# Side-chain edits in a minibinder against a DUF3293 protein

A phenylalanine projects from a β-strand of the target, a DUF3293 domain-containing protein from Verrucomicrobiota, and two helices of a 78-residue minibinder close around its ring. Every structure and every effect on binding described here is a computed prediction, and none has been measured.

Target sequence: MNEDYFKTIFIVKDGVIQFPDSFAILTAFNPMDRELSEKENKLRNREMRSLLAEEELDYSELVGSSPDGSHQEPSFAVSCKLEDAIEWANRFEQRAIFWIEENQLQIIASENGDRFQLGPFRERIRRNPNSDEP

Starting binder: SALEPLPGESPNELFERQMRAFLAFLEEKDPEQAAKLREAWAGSEASAPRASQFILNSPEVLEYLLQFMREEREAAQQ

Structure prediction before any mutation:
């Protein structure tokens, strides 16, 4: 088996090649883990994208995904300070965010900044399989 | 507390210690999910991606993780 089906859940579009040493992964989807409609979630992510642009932040878009693809959340990889990412998570009613530091993926509780290590980040990256272009 | 690095502890060592503490917590709350997490992790760095993926893919297990972190912080503030 050359594919570990428990592997990487961050789907990166073509052209996104490198990540900074420290960054956050944020989404505005499903505030407080309540499932919203696709239209509502897209509108919320549009709001988050506008915030990132207003703050003049460097960011890339990616998709956090379950291994089988059944649950996907369009997200933003943002070069920023951790405290700012936590503030934005609370603004968009997200209970947790991801923080990457020196190739270590961490989950951060938005309410108080507590951290839990999730292991190396690079192994979770998948490039968009769009070599199968429509 | 399980949330804070020990002096000289590497990120991987912290991950393993935190995972063991979370697994113990989860065993008390939901033994079935704990068994699944234990199977995914196998207590090794080679299985860390599988264990992390299991946590990330289950909103219920993520909820338990957030609860675990909260209780660890509260215990440390005594």
């Amino acid at each position: 088996m050359n594919e570990d089906y428990f592997k990487t859940i961050f789907i990166v579009k073509d052209g996104v090649i490198q990540f900074p040493d420290s960054f956050a992964i944020l989404t505005a989807f499903n505030p407080m883990d309540r499932e919203l409609s696709e239209k509502e979630n897209k509108l919320r992510n549009r709001e988050m994208r506008s915030l990132l642009a207003e703050e003049e932040l460097d960011y890339s878009e990616l998709v956090g995904s379950s291994p089988d693809g059944s649950h996907q959340e369009p997200s933003f990889a943002v070069s920023c300070k951790l405290e700012d990412a936590i503030e934005w998570a609370n603004r968009f009613e997200q209970r947790a965010i991801f923080w990457i530091e020196e190739n270590q993926l961490q989950i951060i509780a938005s309410e108080n900044g507590d951290r839990f290590q999730l292991g190396p980040f690079r192994e979770r990256i998948r490039r968009n399989p769009n070599s199968d272009e429509p | 507390s399980a949330l804070e690095p020990l002096p000289g502890e590497s990120p991987n060592e912290l991950f393993e210690r935190q995972m063991r503490a979370f697994l113990a917590f989860l065993e008390e709350k939901d033994p079935e999910q704990a068994a699944k997490l234990r199977e995914a992790w196998a207590g090794s760095e080679a299985s860390a991606p599988r264990a992390s993926q299991f946590i990330l893919n289950s909103p219920e297990v993520l909820e338990y993780l957030l609860q675990f972190m909260r209780e660890e912080r509260e215990a440390a503030q005594q």

That phenylalanine is the target's Phe116, and it lies between the binder's first and fourth helices. The third helix reaches the target's Leu118, Arg124 and the stretch from Phe6 to Thr8. Each design below edits the best binder so far, called the parent, and is compared with it.

## 1. Leu65Trp/Arg70Lys

Against the parent, Leu65Trp/Arg70Lys is predicted to leave a poorer binder. In the fourth helix, Leu65 packs against the target's Ile107 and Phe116, while Arg70 pairs with its Glu111 and lies near the like-charged Arg95. The variant cannot be placed reliably on the target. The bulky indole may crowd Phe116, but the two edits cannot be separated.

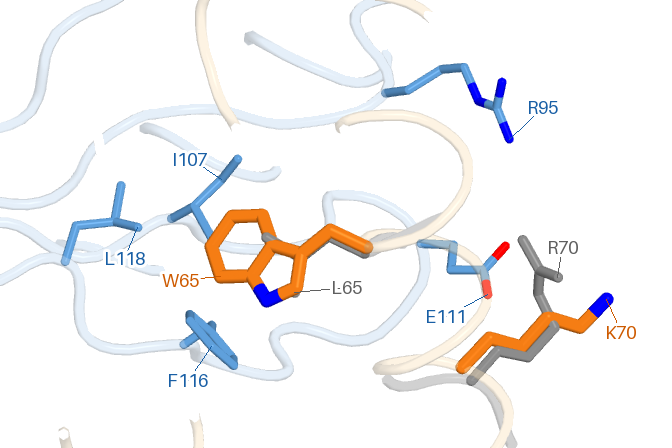
Leu65Trp/Arg70Lys laid onto the parent's pose, with old side chains gray, new ones orange, and target residues, including Arg95, Ile107, Glu111 and Phe116, blue. In every panel, a dashed line is a polar contact in that particular model; the description keeps to bonds found in a majority of the models.

## 2. Phe15Asp

Where Phe15Asp is made, predicted affinity slips. Phe15, in the first helix, covers the target's Gln117 and Leu118, and with aspartate no dependable binding mode emerges. A short carboxylate probably makes a poor substitute here, since it offers little nonpolar surface and is costly to withdraw from water.

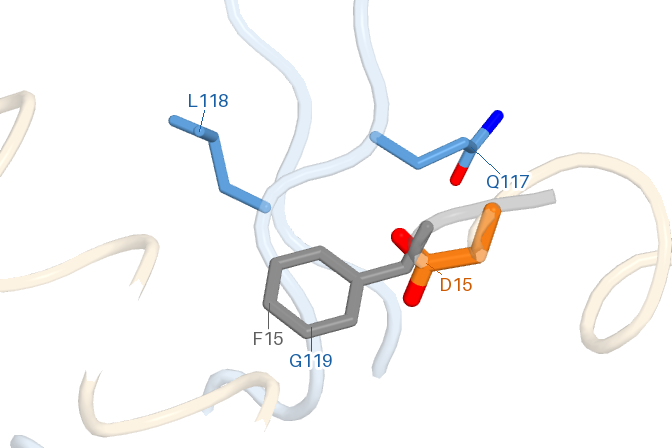
Phe15Asp beside the target's Gln117, Leu118 and Gly119.

## 3. Leu14Glu/Glu63Lys

In the Leu14Glu/Glu63Lys variant, predicted recognition of the target is poorer than in the parent. Leu14 of the first helix rests on the target's Gln117, and Glu63 of the fourth forms a salt bridge with its Arg95. The variant's pose is uncertain. Either charging a packing position or setting lysine opposite arginine could account for the loss.

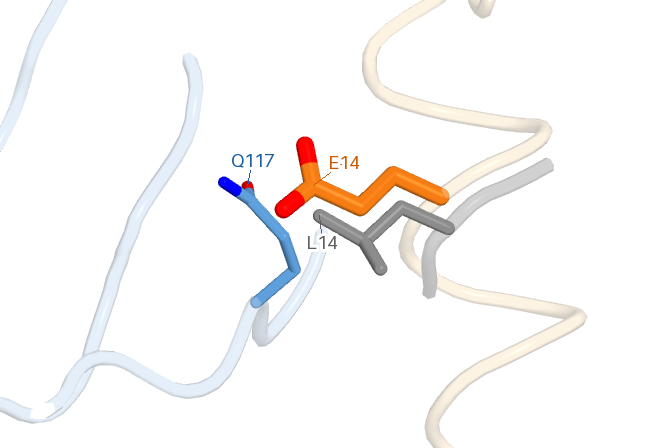
Leu14Glu beside the target's Gln117.

## 4. Phe22Val

The modelled interaction between the target and the Phe22Val variant suffers. Phe22 extends from the first helix to the target's Phe116, pairing ring with ring. Valine is also hydrophobic but probably too short to reach, and no reliable complex is obtained.

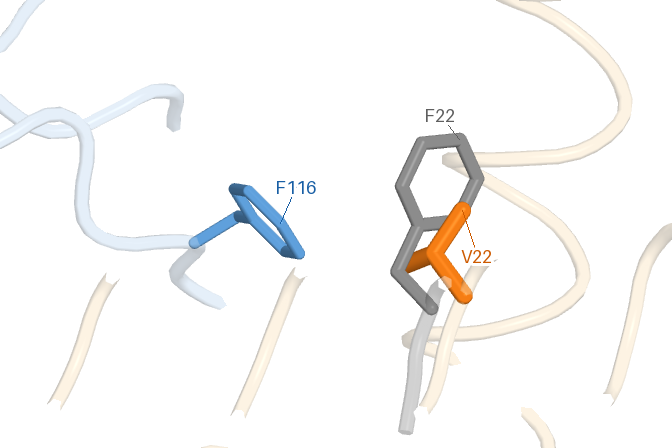
Phe22Val beside the target's Phe116.

## 5. Leu65Phe

According to the model, Leu65Phe likely diminishes binding greatly. The leucine's fit against the target's Ile107 and Phe116 gives way to a complex of uncertain geometry. Because this edit stands alone and preserves hydrophobicity, the likely difficulty is shape: a rigid ring may not fit the space that leucine fills.

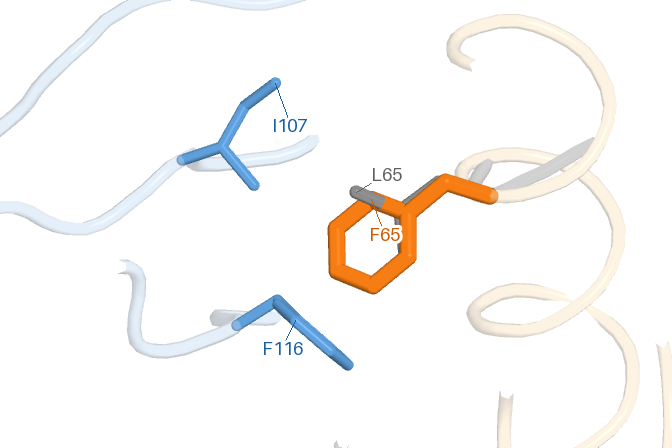
Leu65Phe laid onto the parent's pose, beside the target's Ile107 and Phe116.

## 6. Gln53Ser

Gln53Ser, compared with the parent, produces tighter predicted binding. Gln53, in the third helix, lies against the target's Phe6, Lys7 and Thr8. Serine gives up packing on Phe6 but hydrogen-bonds to the backbone and side chain of Thr8 and to Arg124. A hydroxyl held close to the helix appears to suit this polar site better than a long amide. This design becomes the parent.

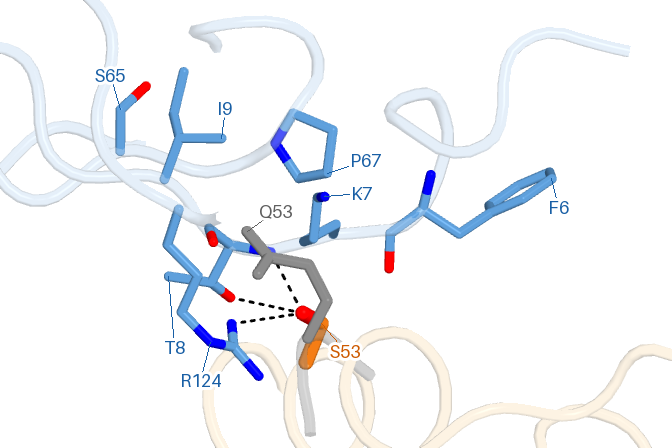
Gln53Ser among target residues that include Phe6, Lys7, Thr8 and Arg124.

## 7. Pro11Ile/Arg70Lys

Pro11Ile/Arg70Lys is predicted to make a poorer binder than the parent. In the first helix, Pro11 touches the target's Gln104, whereas isoleucine also reaches Glu102, Gln106 and Gln117. Lys70 lacks the arginine's salt bridge to the target's Glu111.

The pose shifts, bringing the binder's N-terminal loop onto the target's Arg115, while Phe15 leaves the target's Leu118, and Met19 and Phe22 leave its Phe116. The new peripheral contacts apparently fail to repay the lost hydrophobic packing.

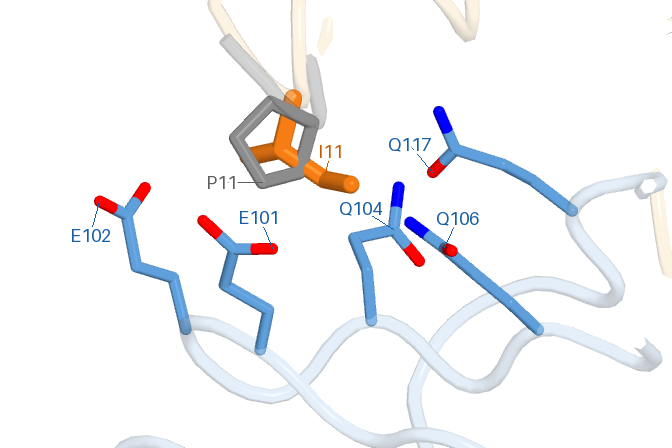
Pro11Ile, with the parent laid onto the new pose, near the target's Glu102, Gln104, Gln106 and Gln117.

## 8. Ser53Glu/Glu71Gln

With Ser53Glu/Glu71Gln, predicted affinity falls sharply. Glu53 keeps the hydrogen bond to the backbone of the target's Thr8 and forms a salt bridge with its Arg124, but loses the bond to the Thr8 side chain. The binder's Asn57 also leaves the target's Ser66. Position 71, in the fourth helix, makes no lasting contact in either form. Suspicion therefore falls on Glu53, which may be too long for the site despite its complementary charge, although this edit is not tested alone.

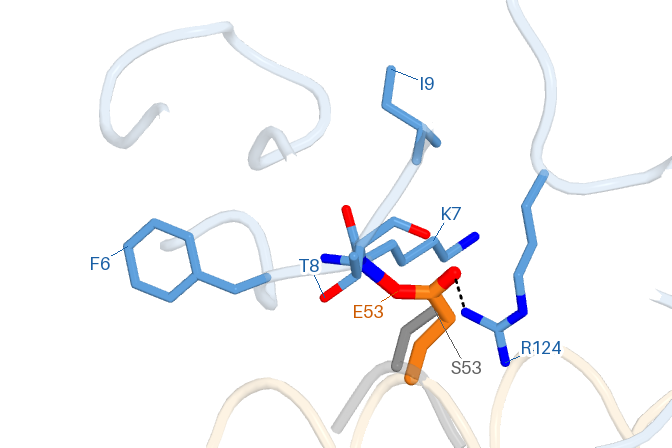
Ser53Glu near the target's Lys7, Thr8 and Arg124.

## 9. Gln18Arg/Leu65Ala

For Gln18Arg/Leu65Ala, modelled recognition is far poorer than in the parent. Gln18, in the first helix, packs on the target's Phe116 and hydrogen-bonds to the backbone of its Gln117, while Leu65 meets Phe116 from the fourth helix. The variant finds no convincing pose. Arginine may disturb the backbone bond and alanine may leave a cavity, but their shares are unknown.

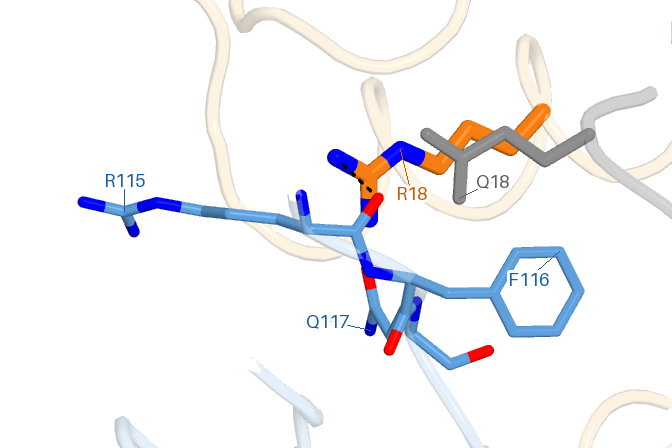
Gln18Arg beside the target's Arg115, Phe116 and Gln117.

## 10. Ser52Lys

The predicted interaction with the Ser52Lys variant suffers severely. Ser52, in the third helix, sits against the target's Leu118 and hydrogen-bonds to its backbone and to Arg124. With lysine, the binder's placement becomes unreliable. The long side chain probably lacks room, and it would bring a positive charge toward the arginine.

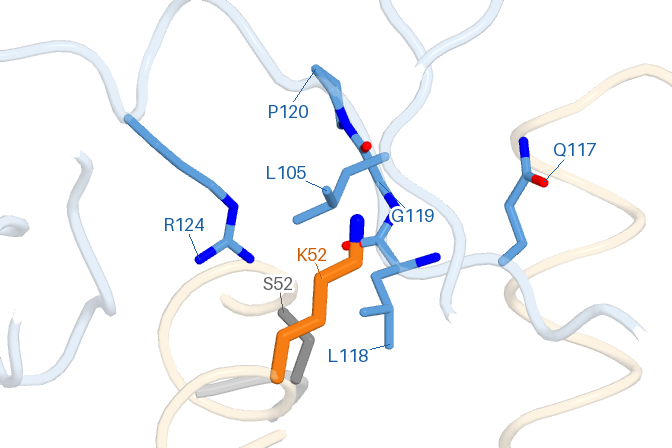
Ser52Lys laid onto the parent's pose, near the target's Leu118, Gly119, Pro120 and Arg124.

## 11. Leu3Tyr/Arg70Lys

The model indicates that Leu3Tyr/Arg70Lys likely weakens binding. In the N-terminal loop, Leu3 touches the target's Asp114, and tyrosine extends this contact to Arg115. Lys70 preserves the salt bridge with the target's Glu111, but the binder's Arg73 loses a hydrogen bond to the backbone of the target's Asn112. These small differences do not clearly explain the result.

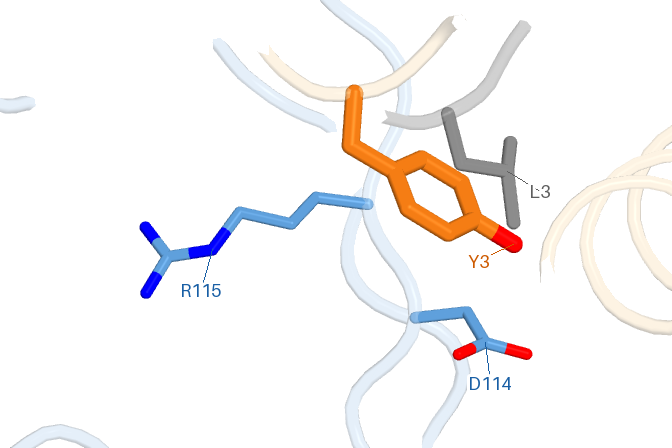
Leu3Tyr beside the target's Asp114 and Arg115.

## 12. Leu66Val

Relative to the parent, Leu66Val gives much looser predicted binding. Leu66 reaches from the fourth helix to the target's Arg95 and Ala109, whereas valine makes no lasting contact. The binder's Met69 also leaves the target's Phe116, and its Arg73 loses the bond to the target's Asn112. Shortening this side chain seems to loosen the neighbouring helical turns as well.

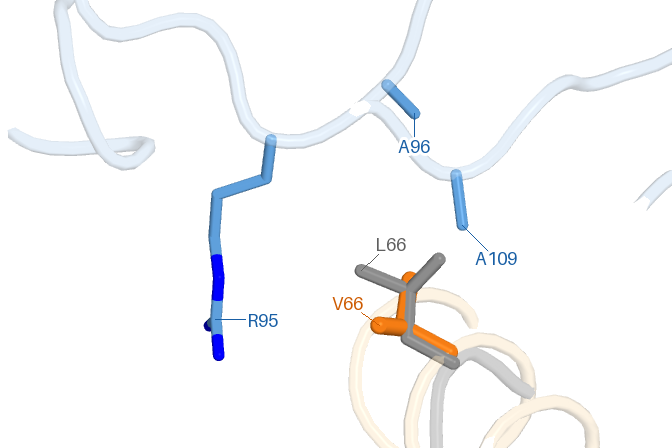
Leu66Val near the target's Arg95, Ala96 and Ala109.

## 13. Leu56Ile

Against the parent, Leu56Ile is predicted to yield a better binder. Leu56, in the third helix, packs on the target's Thr8, Phe98 and Leu118. Isoleucine retains Phe98 and Leu118 and exchanges Thr8 for Ile9. The two side chains are isomers, so the gain plausibly comes from a branch position that better matches this hydrophobic patch. The edit is carried forward.

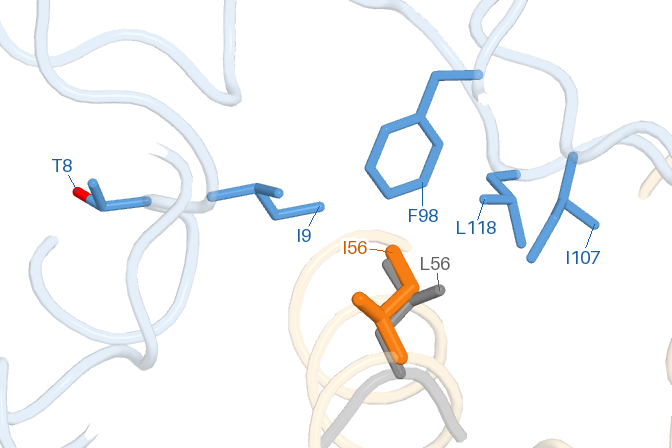
Leu56Ile among the target's Thr8, Ile9, Phe98, Ile107 and Leu118.

## 14. Gln18Met/Arg70Glu

Where Gln18Met/Arg70Glu is made, computed affinity drops steeply. Met18 packs along the target's Arg115, Phe116 and Gln117 but cannot reproduce the glutamine's hydrogen bond to the strand backbone. Glu70 loses the salt bridge to the target's Glu111, whose charge it now shares. The binder adopts a different pose, and either lost polar contact could contribute.

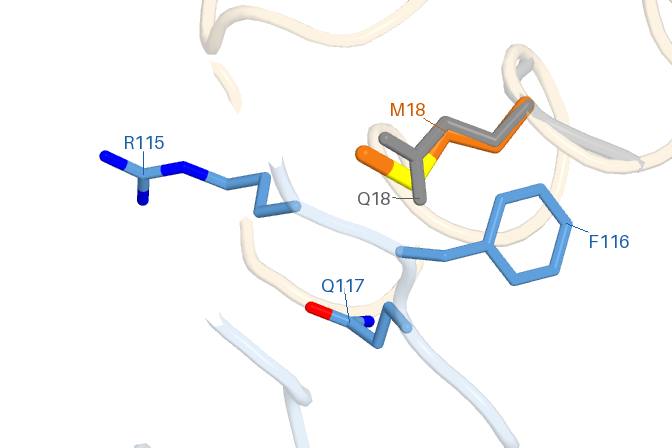
Gln18Met, with the parent laid onto the new pose, beside the target's Arg115, Phe116 and Gln117.

## 15. Leu3Gln/Phe22Tyr

In the Leu3Gln/Phe22Tyr variant, predicted recognition falls far below the parent's. The parent sets Leu3 against the target's Asp114 and Phe22 against its Phe116, but the variant has no trustworthy pose. Both edits add polarity. The tyrosine hydroxyl may be hard to accommodate beside Phe116, though the loop edit could also be responsible.

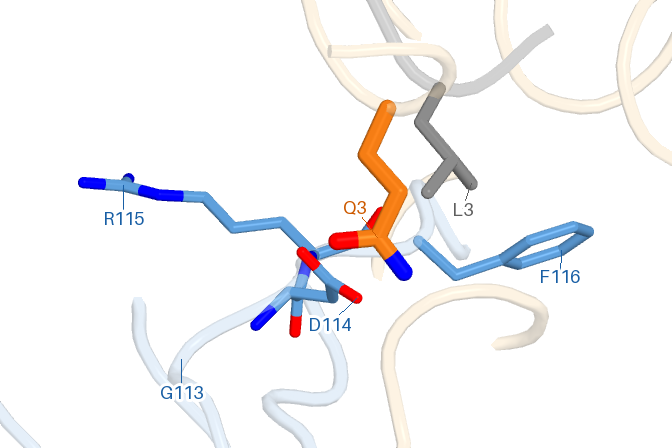
Leu3Gln laid onto the parent's pose, near the target's Asp114, Arg115 and Phe116.

## 16. Met69Tyr/Arg73Gln

The computed interaction between the target and Met69Tyr/Arg73Gln weakens. In the fourth helix, Met69 lies along the target's Asp114, Arg115 and Phe116, and Arg73 touches its Asn112 and forms a salt bridge with Asp114. In the variant's different pose, Tyr69 meets the target's Phe6 and Phe116, while Gln73 hydrogen-bonds to Asp114 and touches Phe116. The loss may reflect the stiffer side chain, the missing charge or both.

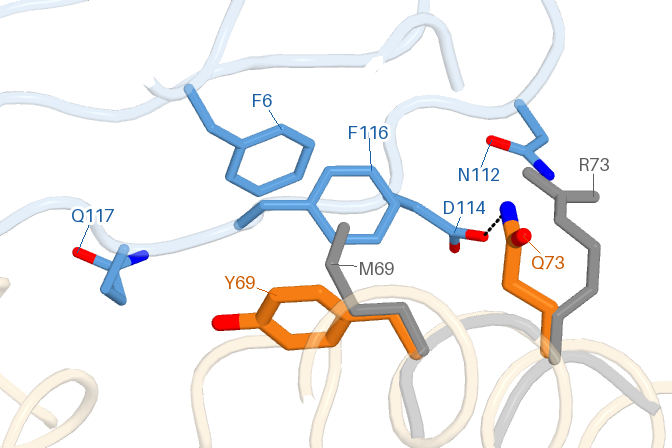
Met69Tyr/Arg73Gln, with the parent laid onto the new pose, near the target's Phe6, Asn112, Asp114 and Phe116.

## 17. Asn57Ser

From the model's assessment, Asn57Ser likely diminishes binding substantially. Asn57, in the third helix, touches the target's Ser66, whereas serine holds no contact. The pose shifts, and the binder's Pro49, Arg50 and Ser53 lose interactions with the target's Phe6 and Lys7. The longer asparagine may therefore help to seat the whole helix.

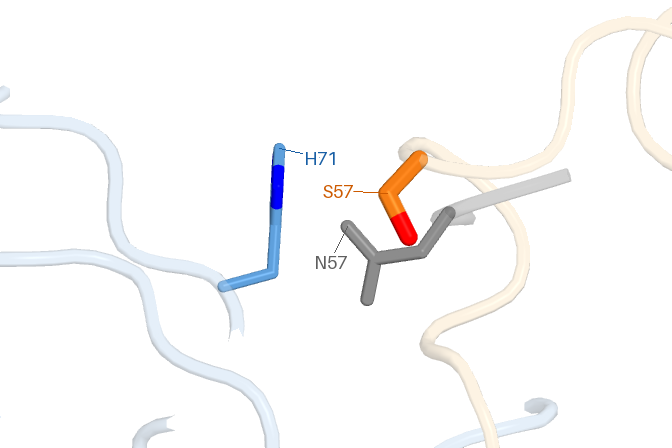
Asn57Ser, with the parent laid onto the new pose, shown with the target's His71.

## 18. Pro49Asn/Leu66Trp

Pro49Asn/Leu66Trp, when compared with the parent, produces tighter modelled binding. In the third helix, Pro49 only packs on the target's Lys7. Asparagine keeps that contact and adds hydrogen bonds to the Pro120 backbone and to Arg124. Trp66 spreads across the target's Ala96, Ile107 and Ala109, where leucine in this parent reaches only Ala109, and the small alanines plausibly leave room for the indole.

The binder's Gln18 gains a bond to the target's Arg115 backbone, while Ser53 loses one to the target's Phe6 and Arg70 loses its salt bridge with the target's Glu111. Neither edit can be credited alone, and both pass into the new parent.

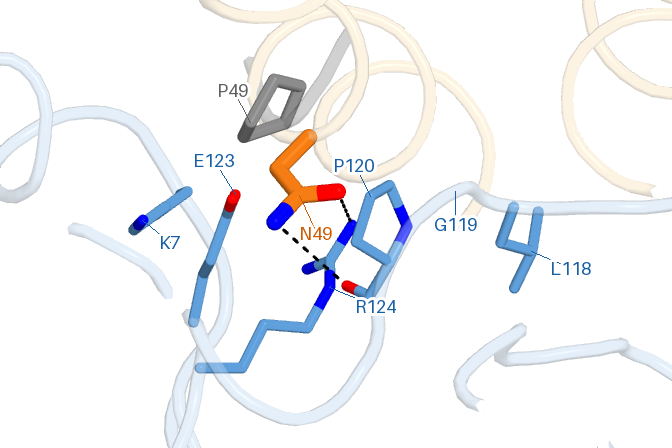
Pro49Asn near the target's Lys7, Pro120, Glu123 and Arg124.

## 19. Leu65Phe

Against the new parent, Leu65Phe is predicted to leave a far poorer binder. Leu65 still packs on the target's Phe116, and phenylalanine again prevents a reliable pose. The same result in two backgrounds strengthens the inference that this space does not suit a ring.

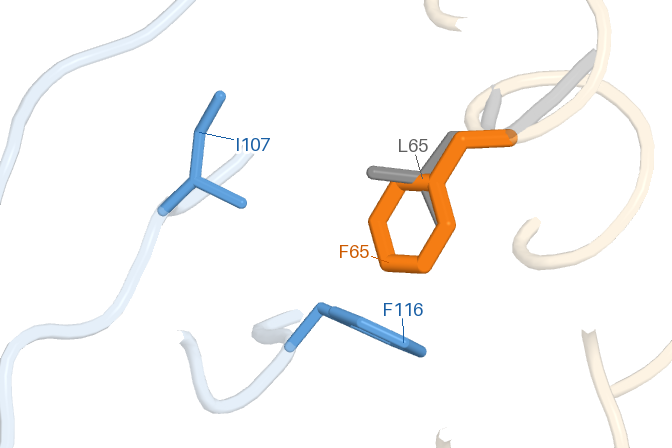
Leu65Phe laid onto the parent's pose, with the target's Ile107 and Phe116.

## The final design and what the target asks of a binder

The best design is design 18, which carries Pro49Asn/Gln53Ser/Leu56Ile/Leu66Trp. It is predicted to bind far better than the starting binder, with a confidently modelled interface.

Final binder: SALEPLPGESPNELFERQMRAFLAFLEEKDPEQAAKLREAWAGSEASANRASSFIINSPEVLEYLWQFMREEREAAQQ

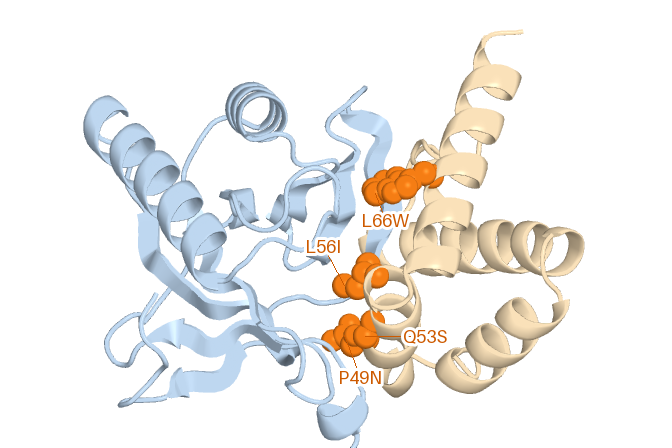
The final complex, with the target pale blue, the binder pale orange and the side chains that differ from the start as orange spheres.

The predictions favor a closely fitted hydrophobic surface along the target's strand from Phe116 to Leu118. The binder supplies it with phenylalanine at positions 15 and 22, leucine at 65, and the neighbouring Phe68 and Met69, while Gln18 bonds to the strand's backbone. Isoleucine at binder position 56 suits the target's Phe98 and Leu118. Position 66 appears to need reach, and accepts tryptophan over the target's Ala96, Ile107 and Ala109, at least alongside Asn49.

Around the target's Thr8 and Arg124, the predictions favor compact, neutral hydrogen-bonding side chains: serine at binder positions 52 and 53, and asparagine at 49 and 57. At the rim, the binder's Glu63 and Arg73 complement the target's Arg95 and Asp114, although neither is tested alone.

They disfavor a ring at binder position 65, shorter side chains at 22, 57 and 66, and charged ones at 15, 52 and probably 53. Extra peripheral contacts also appear to be a poor exchange for packing around the target's Phe116.